Target, an HD/PDEase domain-containing protein from the Parcubacteria group: MASENLAGILVCKRGHRSQRRDGGERYFEHCRRVTLILLETDSPNAPQIISALLHDCVEDCFIPRDIIRDLFGDGVASAVEVLSKKTPCYDKSNGSIAEKKKKSTDEYFGALRASPEWVRTVKLADRLDNLRTMHVWSKERKQKYVVETLQYIIPIADETHAALAILLKNECEKNSNLLSQKKT

Starting minibinder, 70 residues: MTKEEAKEEIKKLQAEIEEYEEQMEKVDPDSEEYKALDDARKNRMAKRNGLIYIYFPGEQEKFLFLDFHF

In silico complex, binder last:
């Protein structure tokens, strides 16, 4: 529904209000571009759009899963949990919403691989936007990100979404060529 | 802590968050100073949201608007 998308936009935009990415752009712009990638390559419904808008926001803004479930439903809550590396939860000892345990790489990509295709597709779109905007990163960070994409994301993409798999592979090839030419 | 004390603490935390956000607008986002301000801001957000979660369960839509008036 349009009103659900507006609520997702408001949470994302306000939650990331003062947060900027490397190179200075507002973090909301990343979230917005992820939704545009989904609109261009898939036929997303409201849960997928909201999950794309919120995929980083809940951990950066400390929103517990049950709040996401109450506001946006079980599907969005489950998707955002899968897409997040840290799970915000109430920490009685500090009286706060805390990020208790960061998932290992294997835990994160394992849960992602086991999730529904529409959830995996959000992550593919997220990865594509990062590959398209990482020009401001250090060479070492870009190399590591391309390696991680090839190792973990491309196998998922090949099983999930042919068009995004092609786009992701093309971005990895472009960046590998640029990085090898800049060795000096 | 009483519910009224929680309201006052939420207001204090929100003012601190806004001050950190204002300072973040004035520094290089790629700097260590920016990262330190962002960490301080996030620590206050975590506390503020914990208080809302525990003391104001019927008002959890406040997470949508980040509007902490009661």
């Amino acid at each position: 529904m349009a009103s659900e998308n507006l609520a997702g936009i408001l949470v994302c935009k306000r939650g990331h209000r003062s947060q900027r990415r490397d190179g200075g752009e507002r973090y909301f712009e990343h979230c917005r571009r992820v939704t545009l990638i989904l609109l261009e390559t898939d036929s997303p419904n409201a849960p997928q759009i909201i999950s794309a808008l919120l995929h980083d926001c809940v951990e950066d803004c400390f929103i517990p899963r049950d709040i996401i479930r109450d506001l946006f439903g079980d599907g969005v809550a489950s998707a955002v949990e899968v897409l997040s590396k840290k799970t915000p939860c109430y920490d009685k000892s500090n009286g706060s919403i805390a990020e208790k345990k960061k998932k290992s790489t294997d835990e994160y990509f394992g849960a992602l691989r086991a999730s529904p295709e529409w959830v995996r597709t959000v992550k593919l779109a997220d990865r594509l936007d990062n590959l398209r905007t990482m020009h401001v990163w250090s060479k070492e960070r870009k190399q590591k990100y391309v390696v991680e994409t090839l190792q973990y994301i491309i196998p998922i993409a090949d099983e999930t979404h042919a068009a995004l798999a092609i786009l992701l592979k093309n971005e990895c090839e472009k960046n590998s060529n640029l990085l090898s030419q800049k060795k000096t | 802590m009483t519910k009224e004390e929680a309201k006052e603490e939420i207001k204090k935390l929100q003012a601190e968050i806004e001050e950190y956000e204002e300072q973040m607008e004035k520094v290089d986002p790629d700097s260590e100073e920016y990262k330190a301000l962002d960490d301080a801001r996030k620590n206050r957000m975590a506390k503020r949201n914990g208080l809302i979660y525990i003391y104001f369960p019927g008002e959890q839509e406040k997470f949508l608007f980040l509007d902490f008036h009661f």

The site on the target had an arginine-rich stretch from Arg14 to Arg20 and a largely nonpolar surface around Phe62, Ile67, Leu71, Tyr90 and Ile97, interspersed with aspartates. The binder met it with three helices. Every structure and outcome here was computed, and none was checked by experiment. Each variant was compared with the reference, the best design up to that point.

Binder Tyr53→Leu seemed to diminish predicted affinity sharply. From helix 2, the tyrosine had hydrogen-bonded to target Asp66 and rested among Pro64, Ile67, Tyr90 and Ile97. With leucine, the binder could not be placed reliably. A smaller side chain with no hydroxyl probably could not serve this partly polar patch.

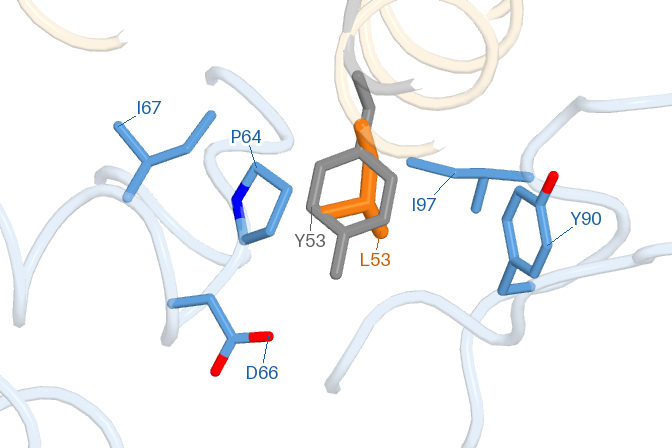
Tyr53→Leu, with the old side chain gray, the new one orange, and target residues including Asp66 and Tyr90 blue. In every panel, a dashed line is a polar contact in that particular model; the discussion ignores those that don't recur across predictions.

The Glu21→Val + Tyr53→Phe + Glu61→Ala + Leu64→Ala variant was predicted to bind far worse. It removed the hydroxyl facing target Asp66 and shortened a leucine that had lain against target Ala7, Val11 and Leu71. No dependable complex emerged, and no single swap could be blamed.

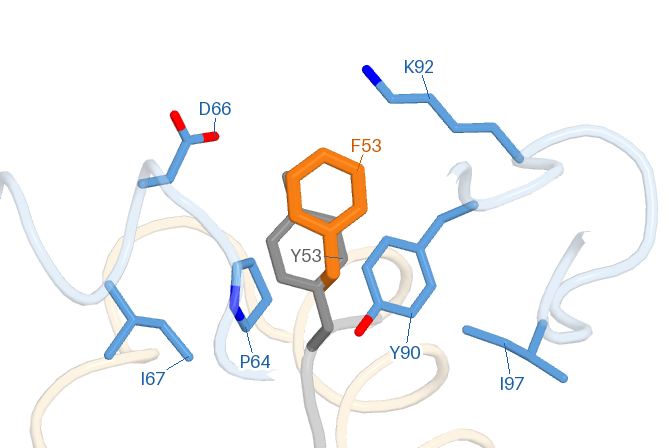
Tyr53→Phe beside target Asp66, Ile67 and Tyr90.

With Met45→Glu, the modelled binder held the target much less firmly. This helix 2 methionine had covered target Cys61 and Phe62, whereas glutamate kept only Phe62. A negative charge likely suited that nonpolar spot poorly, especially with target Asp60 nearby.

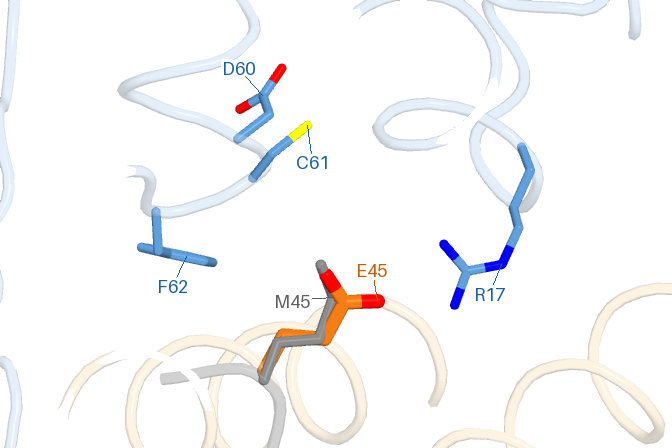
Met45→Glu with target Asp60, Cys61 and Phe62.

Under Lys42→Asn, the computed interface became much weaker. The helix 2 lysine had lain along target Phe62 and formed a salt bridge with Asp60. Asparagine met only Phe62, and a new contact between binder Ala46 and target Ile97 did not compensate. Lysine's reach, its charge or both appeared to matter.

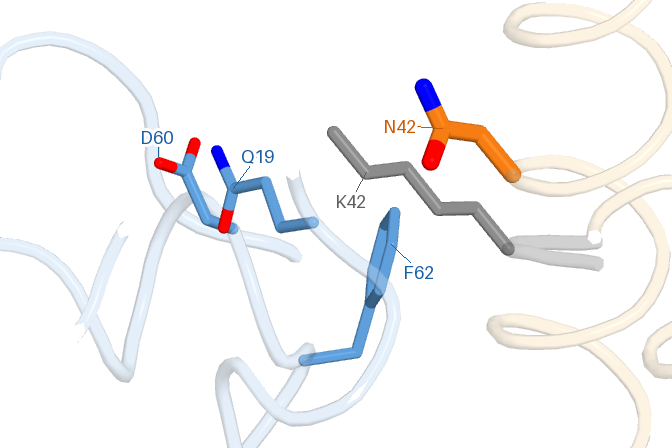
Lys42→Asn near target Gln19, Asp60 and Phe62.

Glu25→Gln + Pro29→Trp + Ala46→Tyr + Tyr53→His cut predicted affinity steeply. The binder's position became uncertain. The swaps neutralized the partner of target Arg20, added bulk beside target Gly24 and Phe62, and replaced the tyrosine at target Asp66, any of which could have contributed.

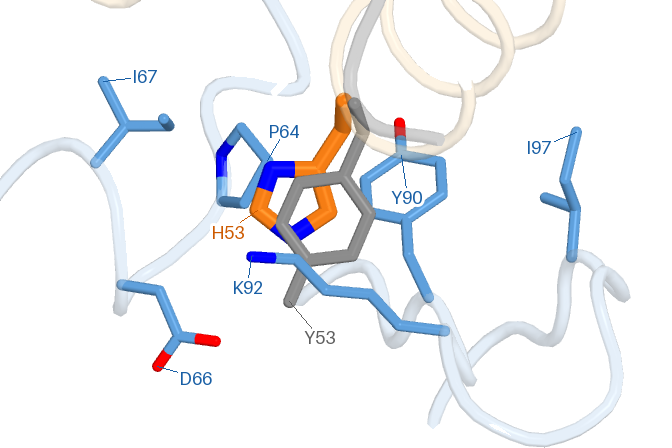
Tyr53→His among target Pro64, Asp66 and Tyr90.

The Gln60→Pro variant was predicted to bind better, and it became the reference. In helix 3, glutamine had contacted target Ile67, while proline also reached Asp70 and Leu71. Proline often fits near the start of a helix, and its compact ring may have seated this one more closely. Farther off, binder Glu25 gained a hydrogen bond to target Ser18, and binder Arg41 gained one to the backbone of target Gly15.

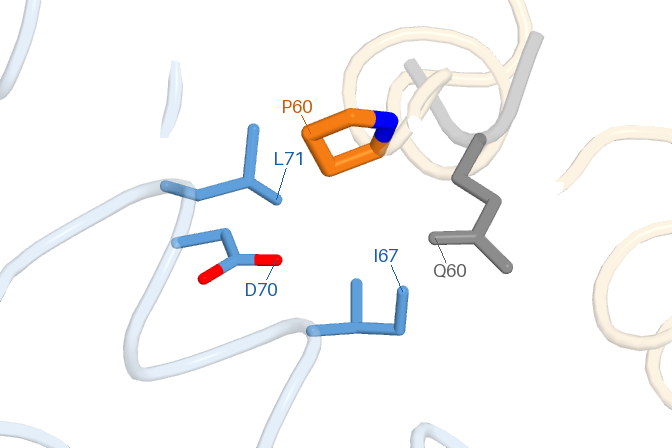
Gln60→Pro with target Ile67, Asp70 and Leu71.

With Glu18→Asp + Glu21→Asp + Pro29→Val + Phe65→Ile, the binder was expected to hold the target more firmly, and all four swaps were carried forward. Both new helix 1 aspartates formed salt bridges with target Arg17, and Asp21 added hydrogen bonding to target Ser18. In the binder's loop, Val29 stayed against target Arg20 but left Gly24. In helix 3, Phe65 had only grazed target Arg14, whereas isoleucine settled against target Ala7, Val11 and Leu71. Binder Lys42 lost its salt bridge to target Asp60, so that pairing was evidently dispensable here. This variant alone could not apportion the gain.

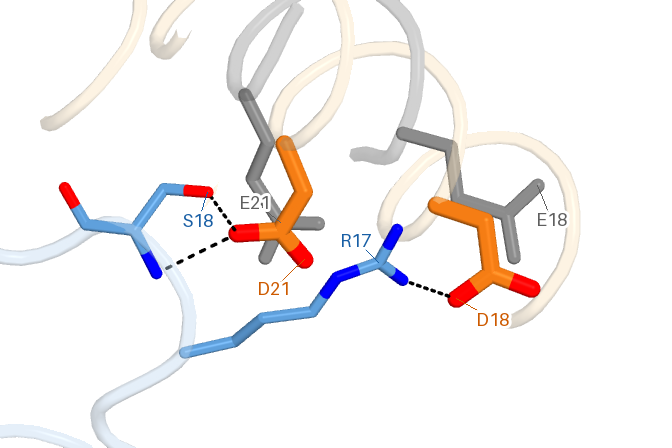
Glu21→Asp and Glu18→Asp facing target Arg17 and Ser18.

Under Met45→Ile, the modelled interface became weaker. Isoleucine kept target Cys61 and added Phe62, but elsewhere binder Ile52, Gly58 and Ile65 lost their respective contacts with target Ile67, Asp70 and Val11. The branched side chain may have nudged helix 2 where flexible methionine could adapt.

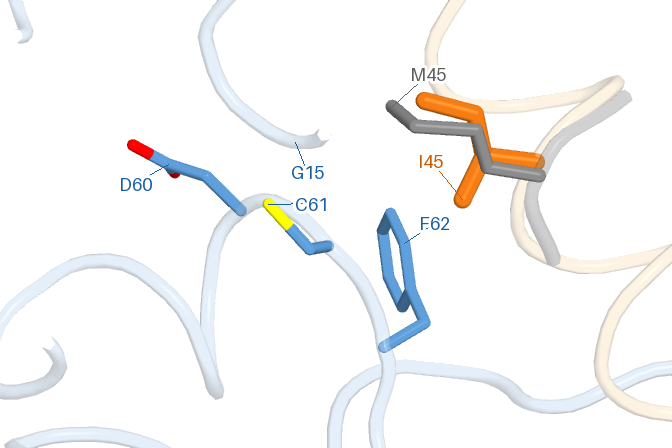
Met45→Ile beside target Cys61 and Phe62.

Arg41→Asn seemed to lower predicted affinity greatly. From helix 2, arginine had donated hydrogen bonds to the backbone of target Arg14 and Gly15. Asparagine, presumably too short for that span, merely brushed target Ser18. Binder Asp21 and Glu25 also lost hydrogen bonds to that serine.

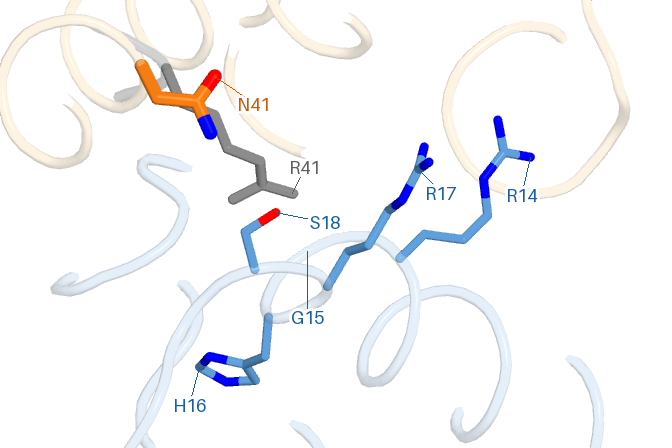
Arg41→Asn along target Arg14 through Ser18.

The Val29→Thr variant was predicted to bind about the same, so valine stayed. Both side chains leaned on target Arg20. They are similar in shape, and this loop position apparently tolerated a hydroxyl without profiting from it.

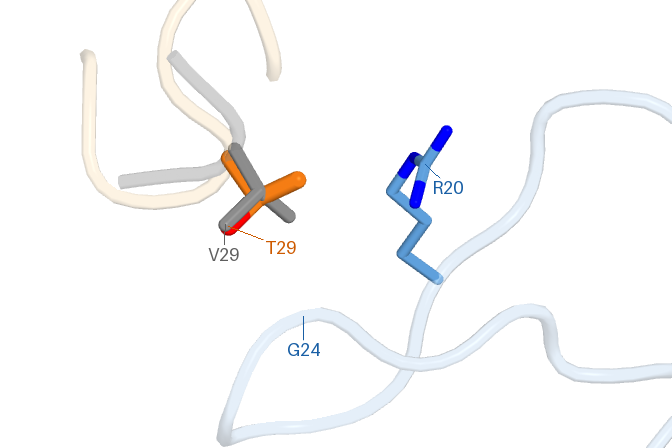
Val29→Thr near target Arg20 and Gly24.

With Ile65→Phe, the modelled binder held the target less firmly. The restored ring touched target Leu10 in place of Ala7, Val11 and Leu71, and binder Ile52 and Gly58 lost their contacts with target Ile67 and Asp70. This reversal isolated one of the four earlier swaps and suggested that isoleucine helped by fitting that nonpolar patch better.

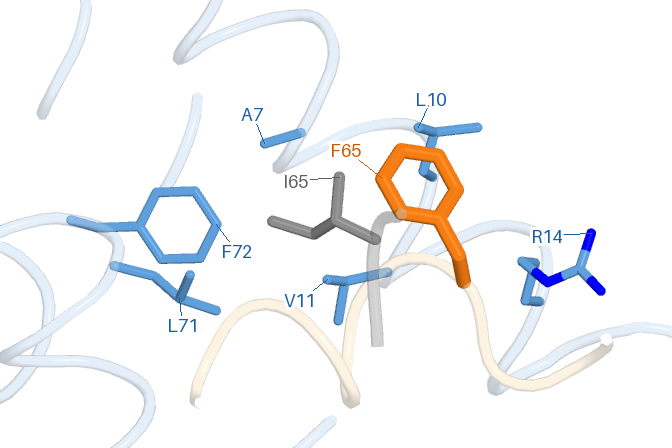
Ile65→Phe among target Ala7, Leu10, Val11 and Leu71.

Under Glu22→Ala + Tyr53→Asn + Ile54→Gln + Phe63→Trp, the computed interface became far weaker. Binder positions 53 and 54 both let go of target Tyr90, and the hydrogen bond to target Asp66 disappeared. Positions 22 and 63 had been marginal, making the polar swaps in helix 2 the likelier, though unproven, cause. The backbone bond between binder Ala46 and target Ile97 was also lost.

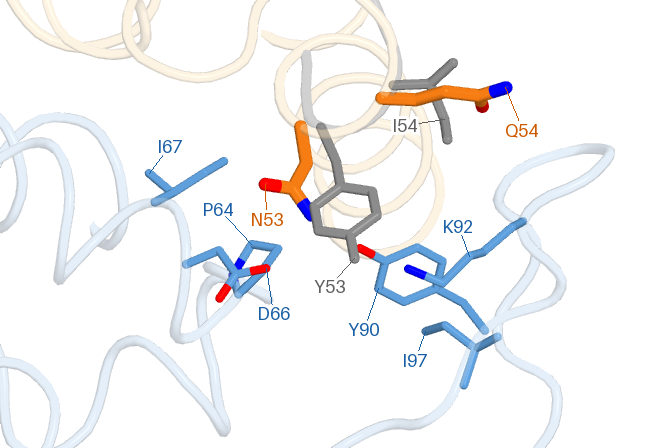
Tyr53→Asn and Ile54→Gln with target Asp66, Tyr90 and Lys92.

Tyr34→Trp + Lys47→Met + Pro60→Asp + Phe63→Leu reduced predicted affinity severely. There was no trustworthy arrangement to inspect. Binder Tyr34 had hydrogen-bonded to the backbone of target Ser18 and Arg20, which tryptophan might not reproduce, and an aspartate at 60 could have repelled target Asp70. Neither explanation was tested separately.

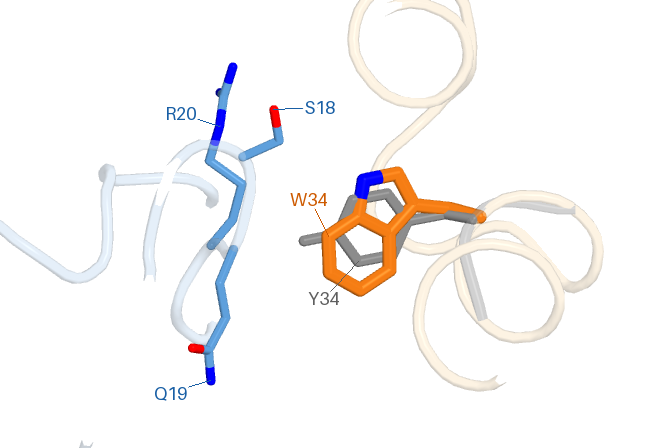
Tyr34→Trp, overlaid on the reference pose, near target Ser18, Gln19 and Arg20.

The Lys42→Trp + Met45→Asn + Asn49→Asp + Ile65→Phe variant was predicted to bind much worse. Its docking was unresolved. Three swaps altered the helix 2 face meeting target Cys61 and Phe62, whose backbone had hydrogen-bonded with binder Asn49. Aspartate lacks asparagine's donor group, a possible liability on top of the already unfavorable Phe65.

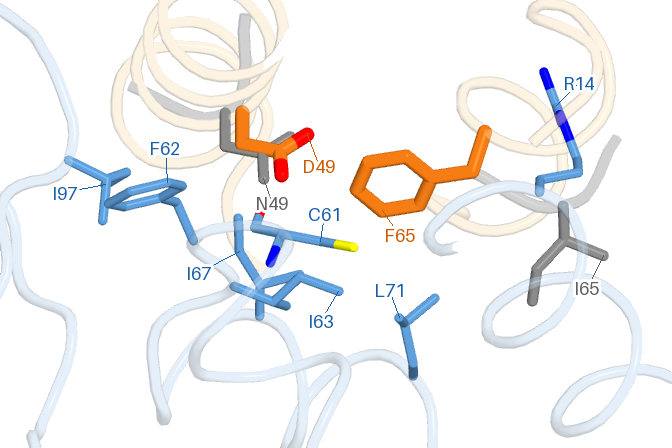
Ile65→Phe and Asn49→Asp, superimposed on the reference pose, with target Cys61, Phe62 and Leu71.

With Asp21→Gly, the binder was expected to grip the target less firmly. The position gave up its salt bridge to target Arg17 and its hydrogen bonds to Ser18. The binder shifted, and its Glu25 parted from target Arg20. The aspartate probably helped anchor helix 1, which glycine may also have loosened.

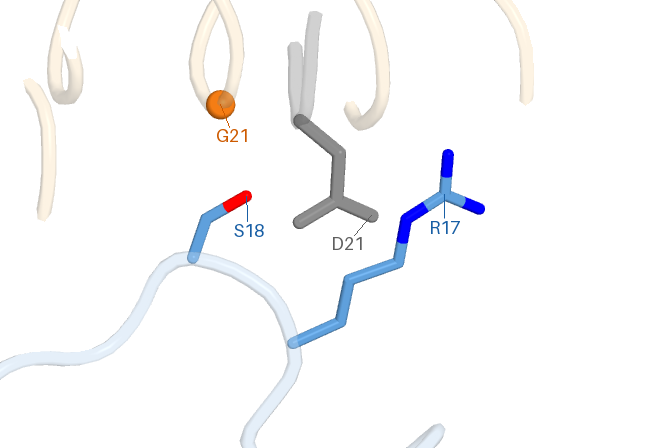
Asp21→Gly opposite target Arg17 and Ser18.

Under Ala46→Leu, the predicted interface became much weaker. Leucine touched target Tyr90 as well as Phe62 and Ile97, but the main-chain hydrogen bond to Ile97 was gone. Alanine's small size probably allowed the two backbones to approach closely.

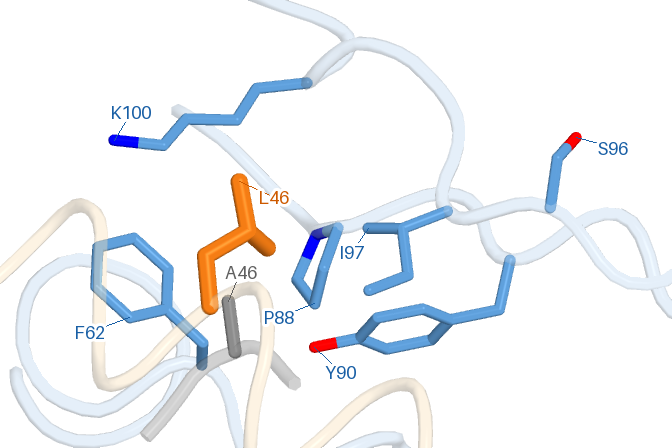
Ala46→Leu among target Phe62, Tyr90 and Ile97.

Asp21→Glu + Ala46→Pro + Tyr53→Trp + Phe63→Ser seemed to diminish computed affinity greatly. Binder Glu21 still paired with target Arg17, but proline, which has no amide hydrogen, lost the backbone bond to target Ile97. Tryptophan lay against target Asp66 without hydrogen-bonding to it. The binder moved, and its Arg41 lost its bonds to target Arg14 and Gly15. The individual effects could not be separated.

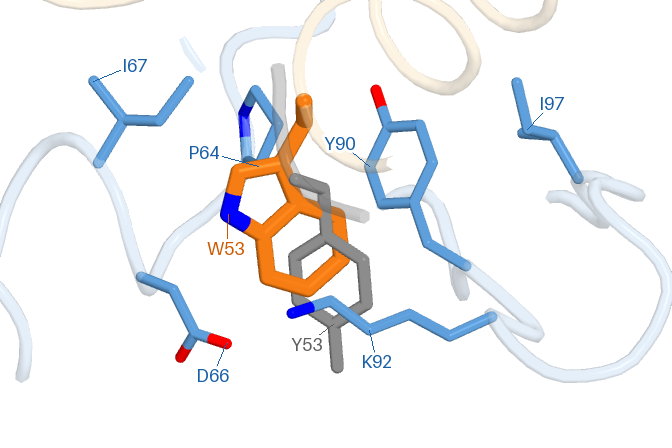
Tyr53→Trp beside target Asp66, Ile67, Tyr90 and Lys92.

The best design carried Glu18→Asp + Glu21→Asp + Pro29→Val + Gln60→Pro + Phe65→Ile. It had a confidently modelled interface and was predicted to bind far better than the start.

Final sequence: MTKEEAKEEIKKLQAEIDEYDEQMEKVDVDSEEYKALDDARKNRMAKRNGLIYIYFPGEPEKFLILDFHF

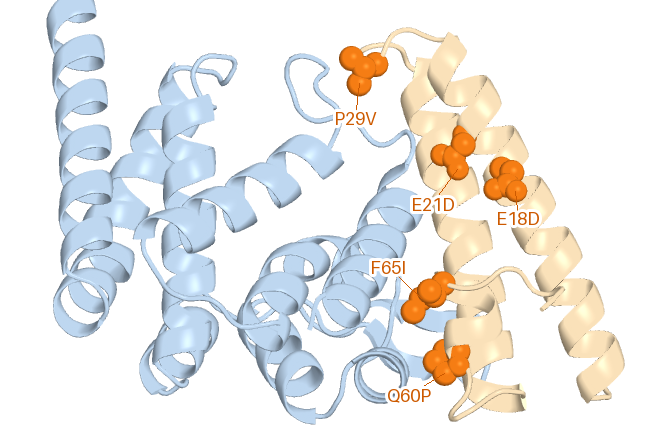
The final complex, with the target pale blue, the binder pale orange and side chains changed from the start as orange spheres.

The predictions favored an acidic helix 1, with binder Asp18, Asp21 and Glu25 facing target Arg17, Ser18 and Arg20, although only Asp21 was tested alone. On helix 2 they favored long, basic Arg41 and Lys42, flexible nonpolar Met45, small Ala46 beside target Ile97, and Tyr53, offering a hydroxyl to target Asp66 and a ring to Tyr90. Binder Tyr34 and Asn49 hydrogen-bonded to the target backbone but were changed only in combinations. On helix 3, Pro60 and Ile65 suited the nonpolar surface around target Leu71, while loop position 29 accepted valine or threonine.

The predictions argued against shortening binder positions 21, 41 or 42, and against charge or branching at 45, bulk at 46, replacing the tyrosine at 53, or phenylalanine at 65. Extra local contact, as with Ile45 or Leu46, did not pay when hydrogen bonds and packing were lost along with it.